Recognition of a DUF2383 Domain by a Helical Minibinder

A largely nonpolar helical surface poses a problem of fit: a partner must cover its exposed side chains while accommodating the charges among them. Here that surface belongs to a DUF2383 domain-containing protein from a Gammaproteobacteria bacterium, and the partner is a 72-residue minibinder that meets it with two helices.

Target sequence: MNKRIETEIKEVSNLIDINNDACEFYKKAEEKVEDQHLRSEFVGLRQLHSNVVTKLQSEIASRNVKPEDIQPSETVAGKANRYFGELMAAITPDTDARFISRLEEAEDRCLHSMEEVVKNQDISSELKTVLMNQYDELKKSHDHMRTLKKIRAA

Starting binder: SSNPNDTPEEREFKRQLAAELDEQLDQFWEQTEPFRKRVANGEATEEEIKAKQAETERFKRKADRMIKIIDS

Computed backbone of the complex, before any changes:
């Protein structure tokens, strides 16, 4: 397997994991938030990250990958972020504001990881084009969550 | 994620550190349960909430340092 393909598999597998961590965090937040409008927003944002994962899985499936490279696995950082989001929400009267704040951090992680791969990793121009499109979608999700945070603080 | 440059000894240390972190997360969750119930029932004062949030942020900073090593 050539070095570029190995890099692509590694980086896309990591992006799958990071975006799946966000999906799992949104699922937990949907169960816990009290505001119905906010819950509806979280469902839409979770679906955006789920679509990112699905597209990434299809992009590397043809690269003769192992199942574990395609299947999402929970990262330690993602688990901790979800844990502290749930804990801070549970010890705060405005639980919804604490979920929003921690989900904004998850969104920053997704956007930064995608940007890092696009800018700094040796990947094919075809994959780079896919990731740049996903970066644009992740930017929308990130900016949307930041807006929700700003509205809630007002 | 695993660092492909890790020696077997480094990989095992990181695995053990991750297991230790999981245990500390569980213990802290259990330790905070009485307080979380008081918050849910509207029984916690603003000062108590601030104190518990600060305690939680200190624990988070400890966890973040462990994660930095695990993910290194």
């Amino acid at each position: 397997m050539n070095k570029r393909i190995e890099t692509e598999i590694k980086e896309v597998s990591n992006l799958i994991d990071i975006n799946n961590d966000a999906c799992e965090f949104y699922k937990k937040a949907e169960e816990k938030v009290e505001d119905q409008h906010l819950r509806s927003e979280f469902v839409g944002l979770r679906q955006l990250h789920s679509n990112v994962v699905t597209k990434l899985q299809s992009e590397i499936a043809s690269r003769n990958v192992k199942p574990e490279d395609i299947q999402p696995s929970e990262t330690v950082a993602g688990k901790a972020n979800r844990y502290f989001g749930e804990l801070m929400a549970a010890i705060t009267p405005d639980t919804d504001a604490r979920f929003i704040s921690r989900l904004e951090e998850a969104e920053d992680r997704c956007l930064h990881s995608m940007e890092e791969v696009v800018k700094n990793q040796d990947i094919s121009s075809e994959l780079k084009t896919v990731l740049m499109n996903q970066y644009d979608e992740l930017k929308k999700s990130h900016d949307h969550m930041r807006t929700l945070k700003k509205i809630r603080a007002a | 994620s695993s660092n492909p440059n890790d020696t077997p000894e480094e990989r095992e240390f990181k695995r053990q550190l991750a297991a230790e972190l999981d245990e500390q997360l569980d213990q802290f969750w259990e330790q905070t349960e009485p307080f979380r119930k008081r918050v849910a029932n509207g029984e916690a004062t603003e000062e108590e909430i601030k104190a518990k949030q600060a305690e939680t942020e200190r624990f988070k900073r400890k966890a973040d340092r462990m994660i930095k090593i695990i993910d290194s």

Every verdict on binding comes from a modelled interface, so structures and outcomes alike are computed rather than measured. Each trial makes one mutation in the binder and is compared with the working design, the best so far.

1. K52L changes a second-helix lysine that rests against the target's Ile91. The predicted call is no real change in binding, and the mutation is set aside. Leucine keeps the contact, suggesting that a hydrocarbon segment suffices and the charge adds little.

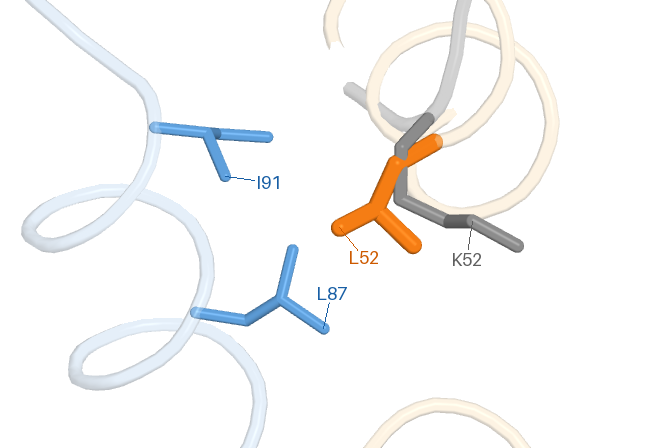
K52L near target Leu87 and Ile91, with the old binder overlaid on the new pose, the old side chain gray, the new one orange and target residues blue. Dashes in these pictures mark polar contacts in a single prediction; the text counts only contacts that most of the models share.

2. W29V replaces a first-helix tryptophan that lies against target Tyr83 and Leu87 and makes a backbone hydrogen bond with Tyr83. Calculations indicate that it strongly disfavors complex formation. Valine touches only Tyr83 and lacks the hydrogen bond; it is probably too small to cover this patch.

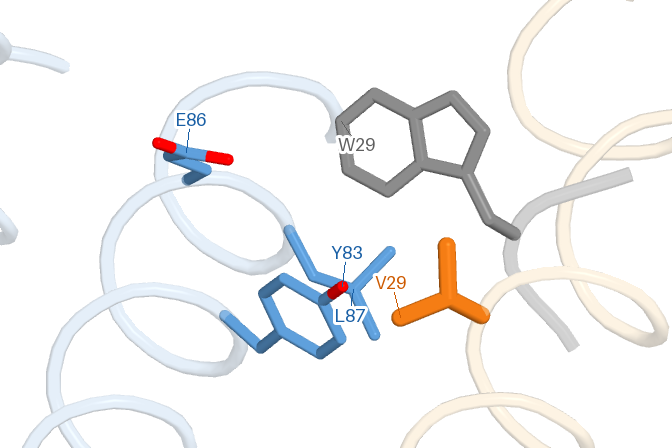
W29V beside target Tyr83, Glu86 and Leu87.

3. I67D alters a second-helix isoleucine touching target Val76 and Ala77. Predicted affinity is far lower than the working design's. No reliable bound arrangement emerges, but a carboxylate would plausibly be costly to strip of water beside these nonpolar residues.

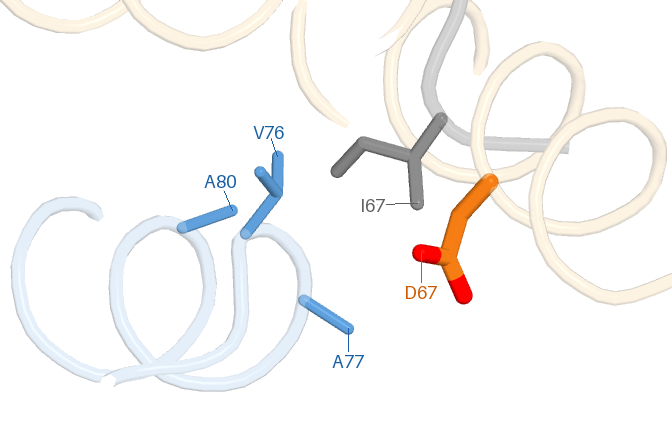
I67D with target Val76, Ala77 and Ala80.

4. Q53K exchanges a second-helix glutamine that contacts target Met88 and Ile91 and hydrogen-bonds to Thr92. Predicted binding goes up, and this variant becomes the working design. Lysine keeps both nonpolar contacts without the hydrogen bond. Elsewhere, binder Ser1 gains a backbone hydrogen bond with target Asn14, Leu21 and Leu25 gain packing, and the backbone hydrogen bonds with target Tyr83 disappear. The benefit may therefore reflect a shifted fit.

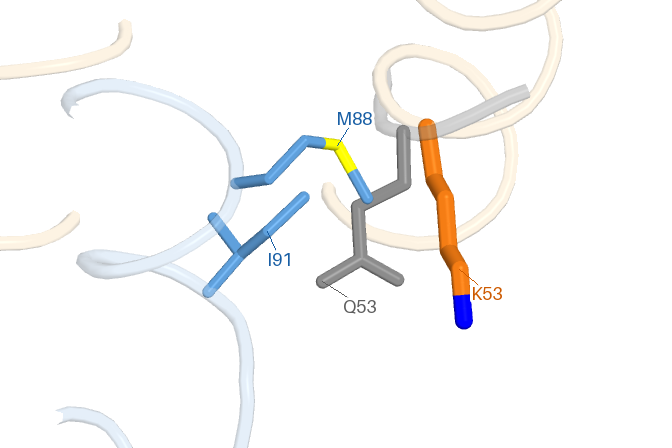
Q53K near target Met88 and Ile91, with the old binder overlaid on the new pose.

5. W29D revisits the tryptophan, which now touches target Tyr83, Glu86 and Leu87. Modelled affinity is severely compromised. Aspartate retains only the Tyr83 contact and places its negative charge near Glu86, so lost coverage and repulsion probably both contribute.

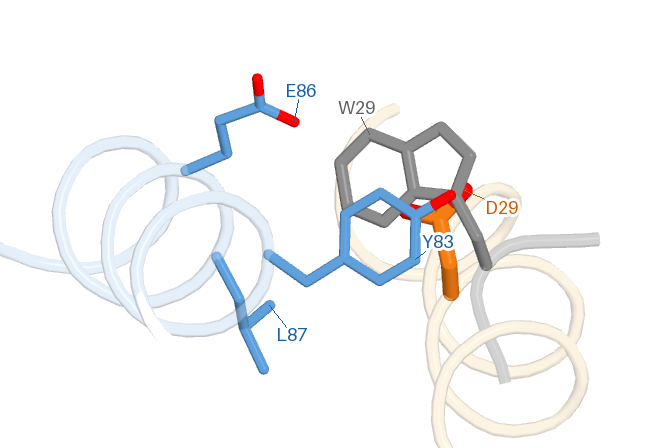
W29D beside target Tyr83, Glu86 and Leu87.

6. I67T substitutes threonine for the isoleucine, presently against target Ala77. Predicted engagement of the target wanes sharply, and the complex cannot be modelled with confidence. Threonine is branched like isoleucine but smaller and polar; taken with aspartate, it suggests a need for nonpolar bulk.

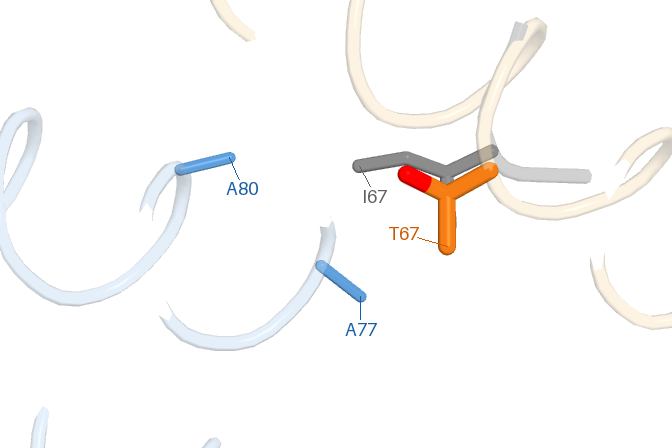
I67T with target Ala77 and Ala80.

7. K53R replaces the lysine lying along target Met88 and Ile91. The prediction is a large reduction in binding. Arginine keeps Met88 but trades packing against Ile91 for a hydrogen bond to its backbone, and binder Ser1 loses its bond. Positive charge alone evidently cannot explain lysine's advantage; the broader guanidinium group may fit poorly.

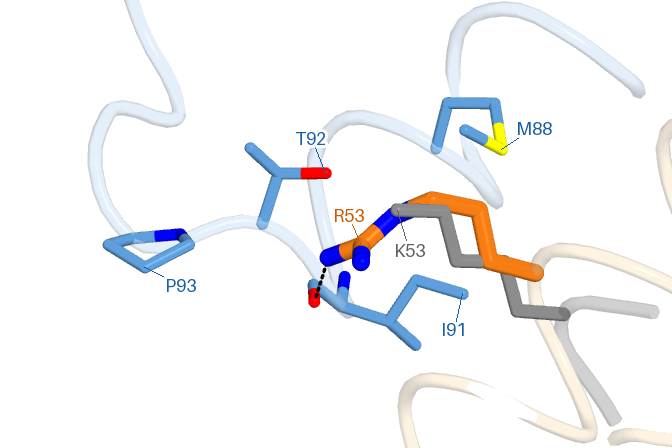
K53R among target Met88, Ile91, Thr92 and Pro93.

8. I49M changes a second-helix residue that only grazes target Ile91. The calculations indicate that it disfavors complex formation. Methionine makes fuller contact with Ile91, while binder Ser1 again loses its bond to target Asn14. The added local contact does not explain the decline.

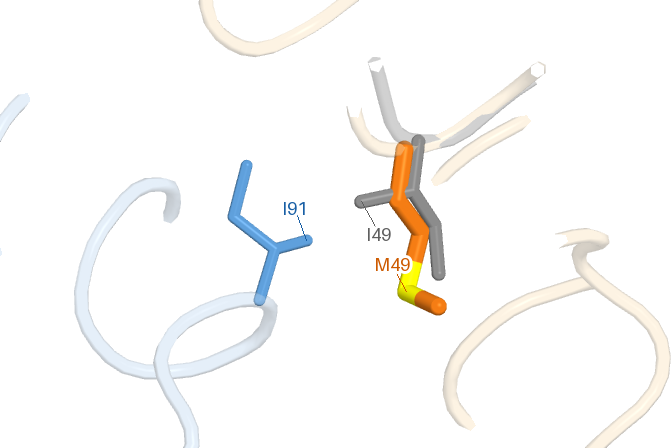
I49M next to target Ile91.

9. W29F puts phenylalanine in place of the tryptophan spanning target Tyr83, Glu86 and Leu87. Predicted affinity is higher, and the mutation joins Q53K in the working design. The new ring lies against Tyr83 and Glu86. With no contact gained, the cause is uncertain, but a compact nonpolar ring may sit more comfortably than the larger indole.

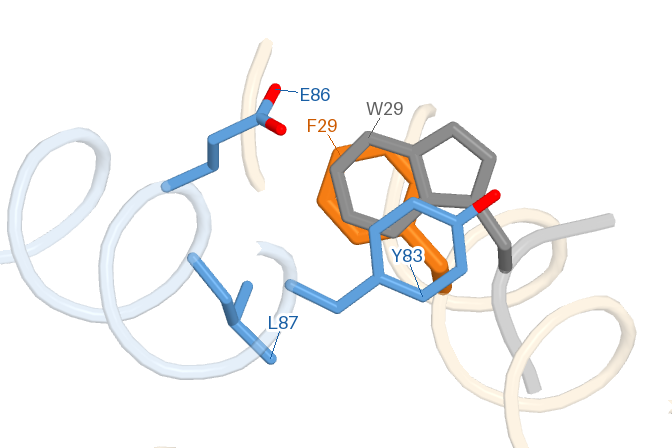
W29F beside target Tyr83, Glu86 and Leu87.

10. D64E lengthens a second-helix acid that has no persistent contact with the target. Predicted binding stays put, and the working design stands. Glutamate also makes no lasting contact, which probably explains the indifference, although binder Leu25 picks up target Phe84.

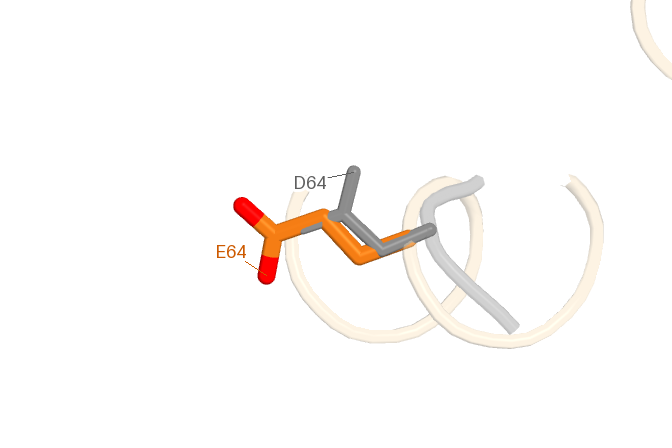
D64E, with no target residue near enough to be drawn.

11. F29H swaps the ring against target Tyr83 and Glu86 for an imidazole. Computed affinity is badly compromised. Histidine keeps both contacts and adds a hydrogen bond to Glu86, while binder Lys52 loses target Ile91. The bond may not repay the cost of removing water from a polar ring.

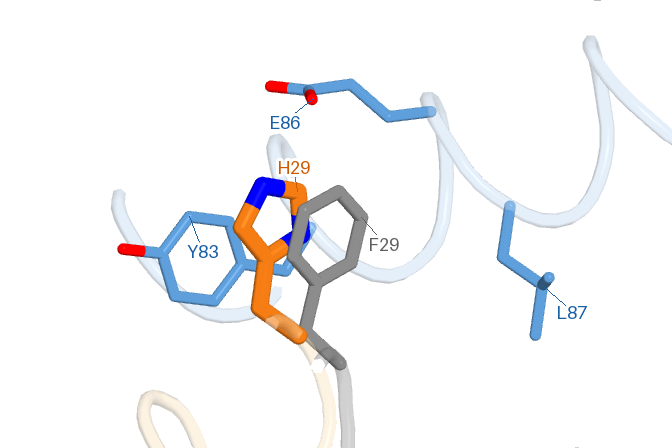
F29H beside target Tyr83, Glu86 and Leu87.

12. F29L gives the same position, facing target Tyr83 and Glu86, an aliphatic side chain. Modelled engagement wanes. Leucine touches Tyr83 and Leu87 but leaves Glu86. It preserves nonpolar bulk, yet apparently cannot match a flat aromatic face.

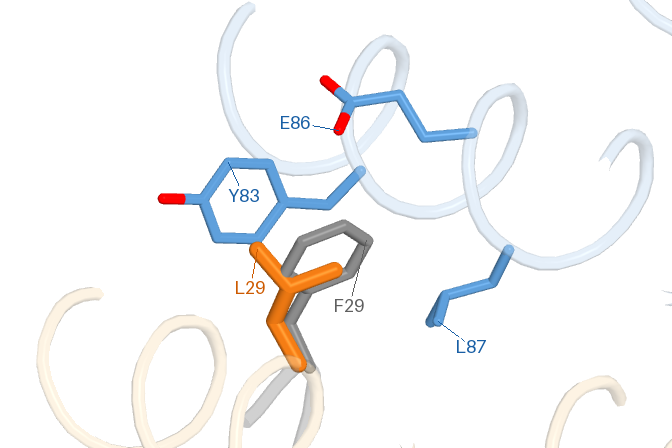
F29L beside target Tyr83, Glu86 and Leu87.

13. L25R replaces a first-helix leucine nestled against target Lys79, Ala80 and Tyr83. The predicted call is much weaker binding. No trustworthy model of the complex results; a long cation would plausibly disrupt the packing and be repelled by Lys79.

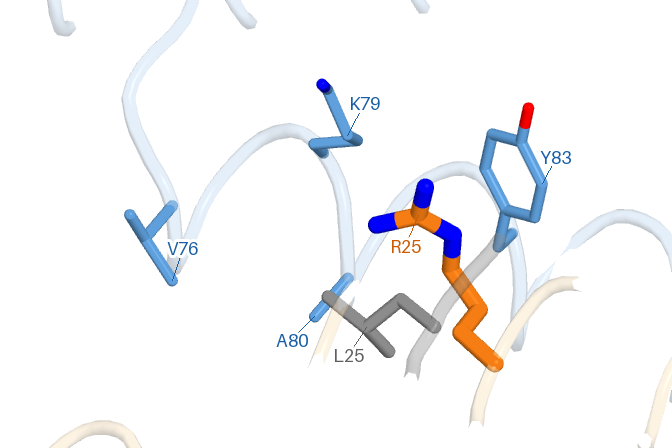
L25R with target Val76, Lys79, Ala80 and Tyr83.

14. K60Y changes a second-helix lysine that touches target Phe84 and lies near the like charge of target Arg102. Calculations indicate that it favors complex formation, and it enters the working design. Tyrosine contacts Ala80, Tyr83, Phe84 and Leu87. Binder Glu57 also gains target Met88, while Lys53 gives up Ile91. Broader coverage and relief of repulsion are both likely contributors.

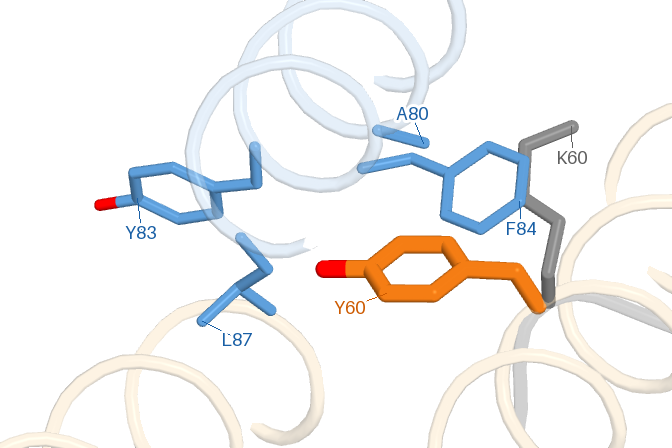
K60Y among target Ala80, Tyr83, Phe84 and Leu87.

15. F28D removes a first-helix ring resting on target Leu87. Predicted affinity is similar, and the mutation is not kept. Aspartate scarcely reaches Leu87, and binder Tyr60 loses that contact too. The tolerance suggests a peripheral position where a charge can remain solvated.

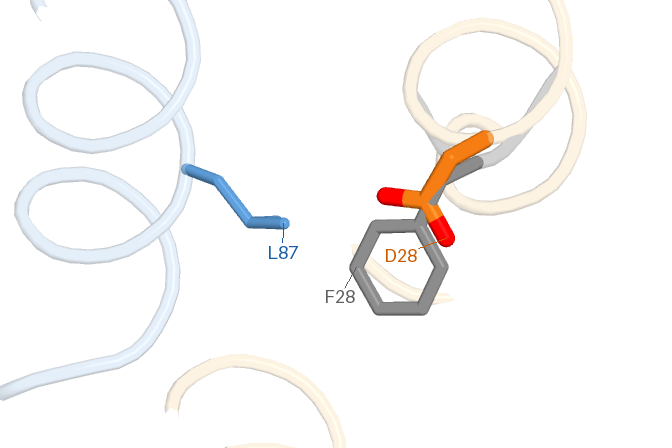
F28D next to target Leu87.

16. E57M replaces a second-helix glutamate lying against target Phe84 and Met88. Predicted binding holds steady, so glutamate stays. Methionine keeps only Phe84, while binder Lys53 gains target Ile91 and Thr92. These changes may roughly cancel.

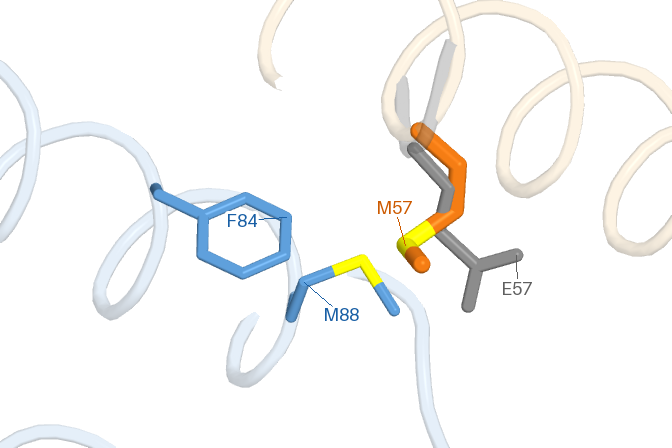
E57M near target Phe84 and Met88.

17. D26K reverses the charge of a first-helix aspartate that forms a salt bridge with target Lys79 and a hydrogen bond with Tyr83. Modelled affinity is compromised, and the mutation is dropped. Lysine makes neither interaction and only brushes Tyr83, which probably accounts for the loss.

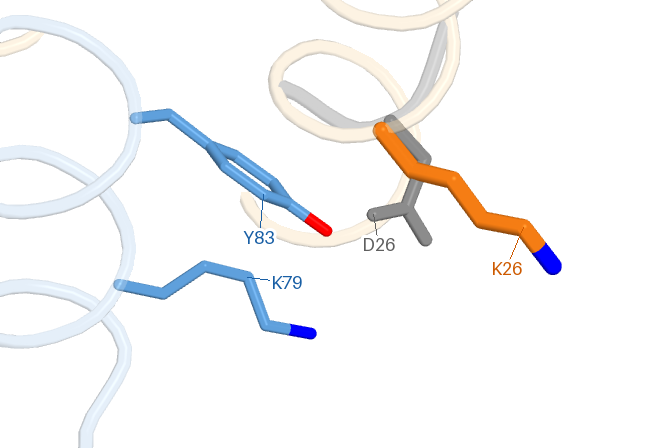
D26K with target Lys79 and Tyr83.

The best design overall carries Q53K, W29F and K60Y. It is predicted to bind far better than the starting design, through a confidently modelled interface.

Final binder: SSNPNDTPEEREFKRQLAAELDEQLDQFFEQTEPFRKRVANGEATEEEIKAKKAETERFYRKADRMIKIIDS

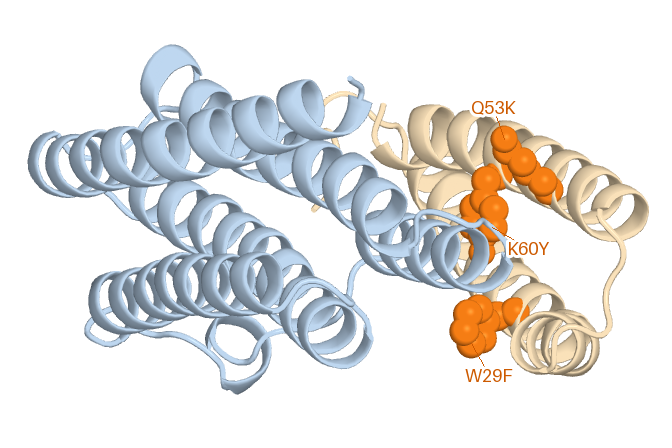
The final complex, with the target pale blue, the binder pale orange and side chains that differ from the start shown as orange spheres.

The predictions favor nonpolar coverage of the target helix from Val76 to Ile91, centered on Tyr83, Phe84 and Leu87. On the binder, position 29 does best with phenylalanine, ahead of tryptophan and leucine, while small or polar residues fare much worse. Tyrosine at 60 spreads across the central patch, and Leu25 and Ile67 appear to need their hydrophobic bulk. Position 53, beside target Met88, prefers lysine to glutamine or arginine. Binder Asp22 and Asp26 pair with target Lys79, though only Asp26 is tested. Positions 28, 52, 57 and 64 tolerate the substitutions tried.

The models argue against positive charge at binder positions 25 and 26 near target Lys79, an acid at 29 near target Glu86, and small polar residues at 67. They also caution against valuing an extra contact or hydrogen bond for its own sake, since Met49, His29 and Arg53 each add one and each lowers predicted affinity.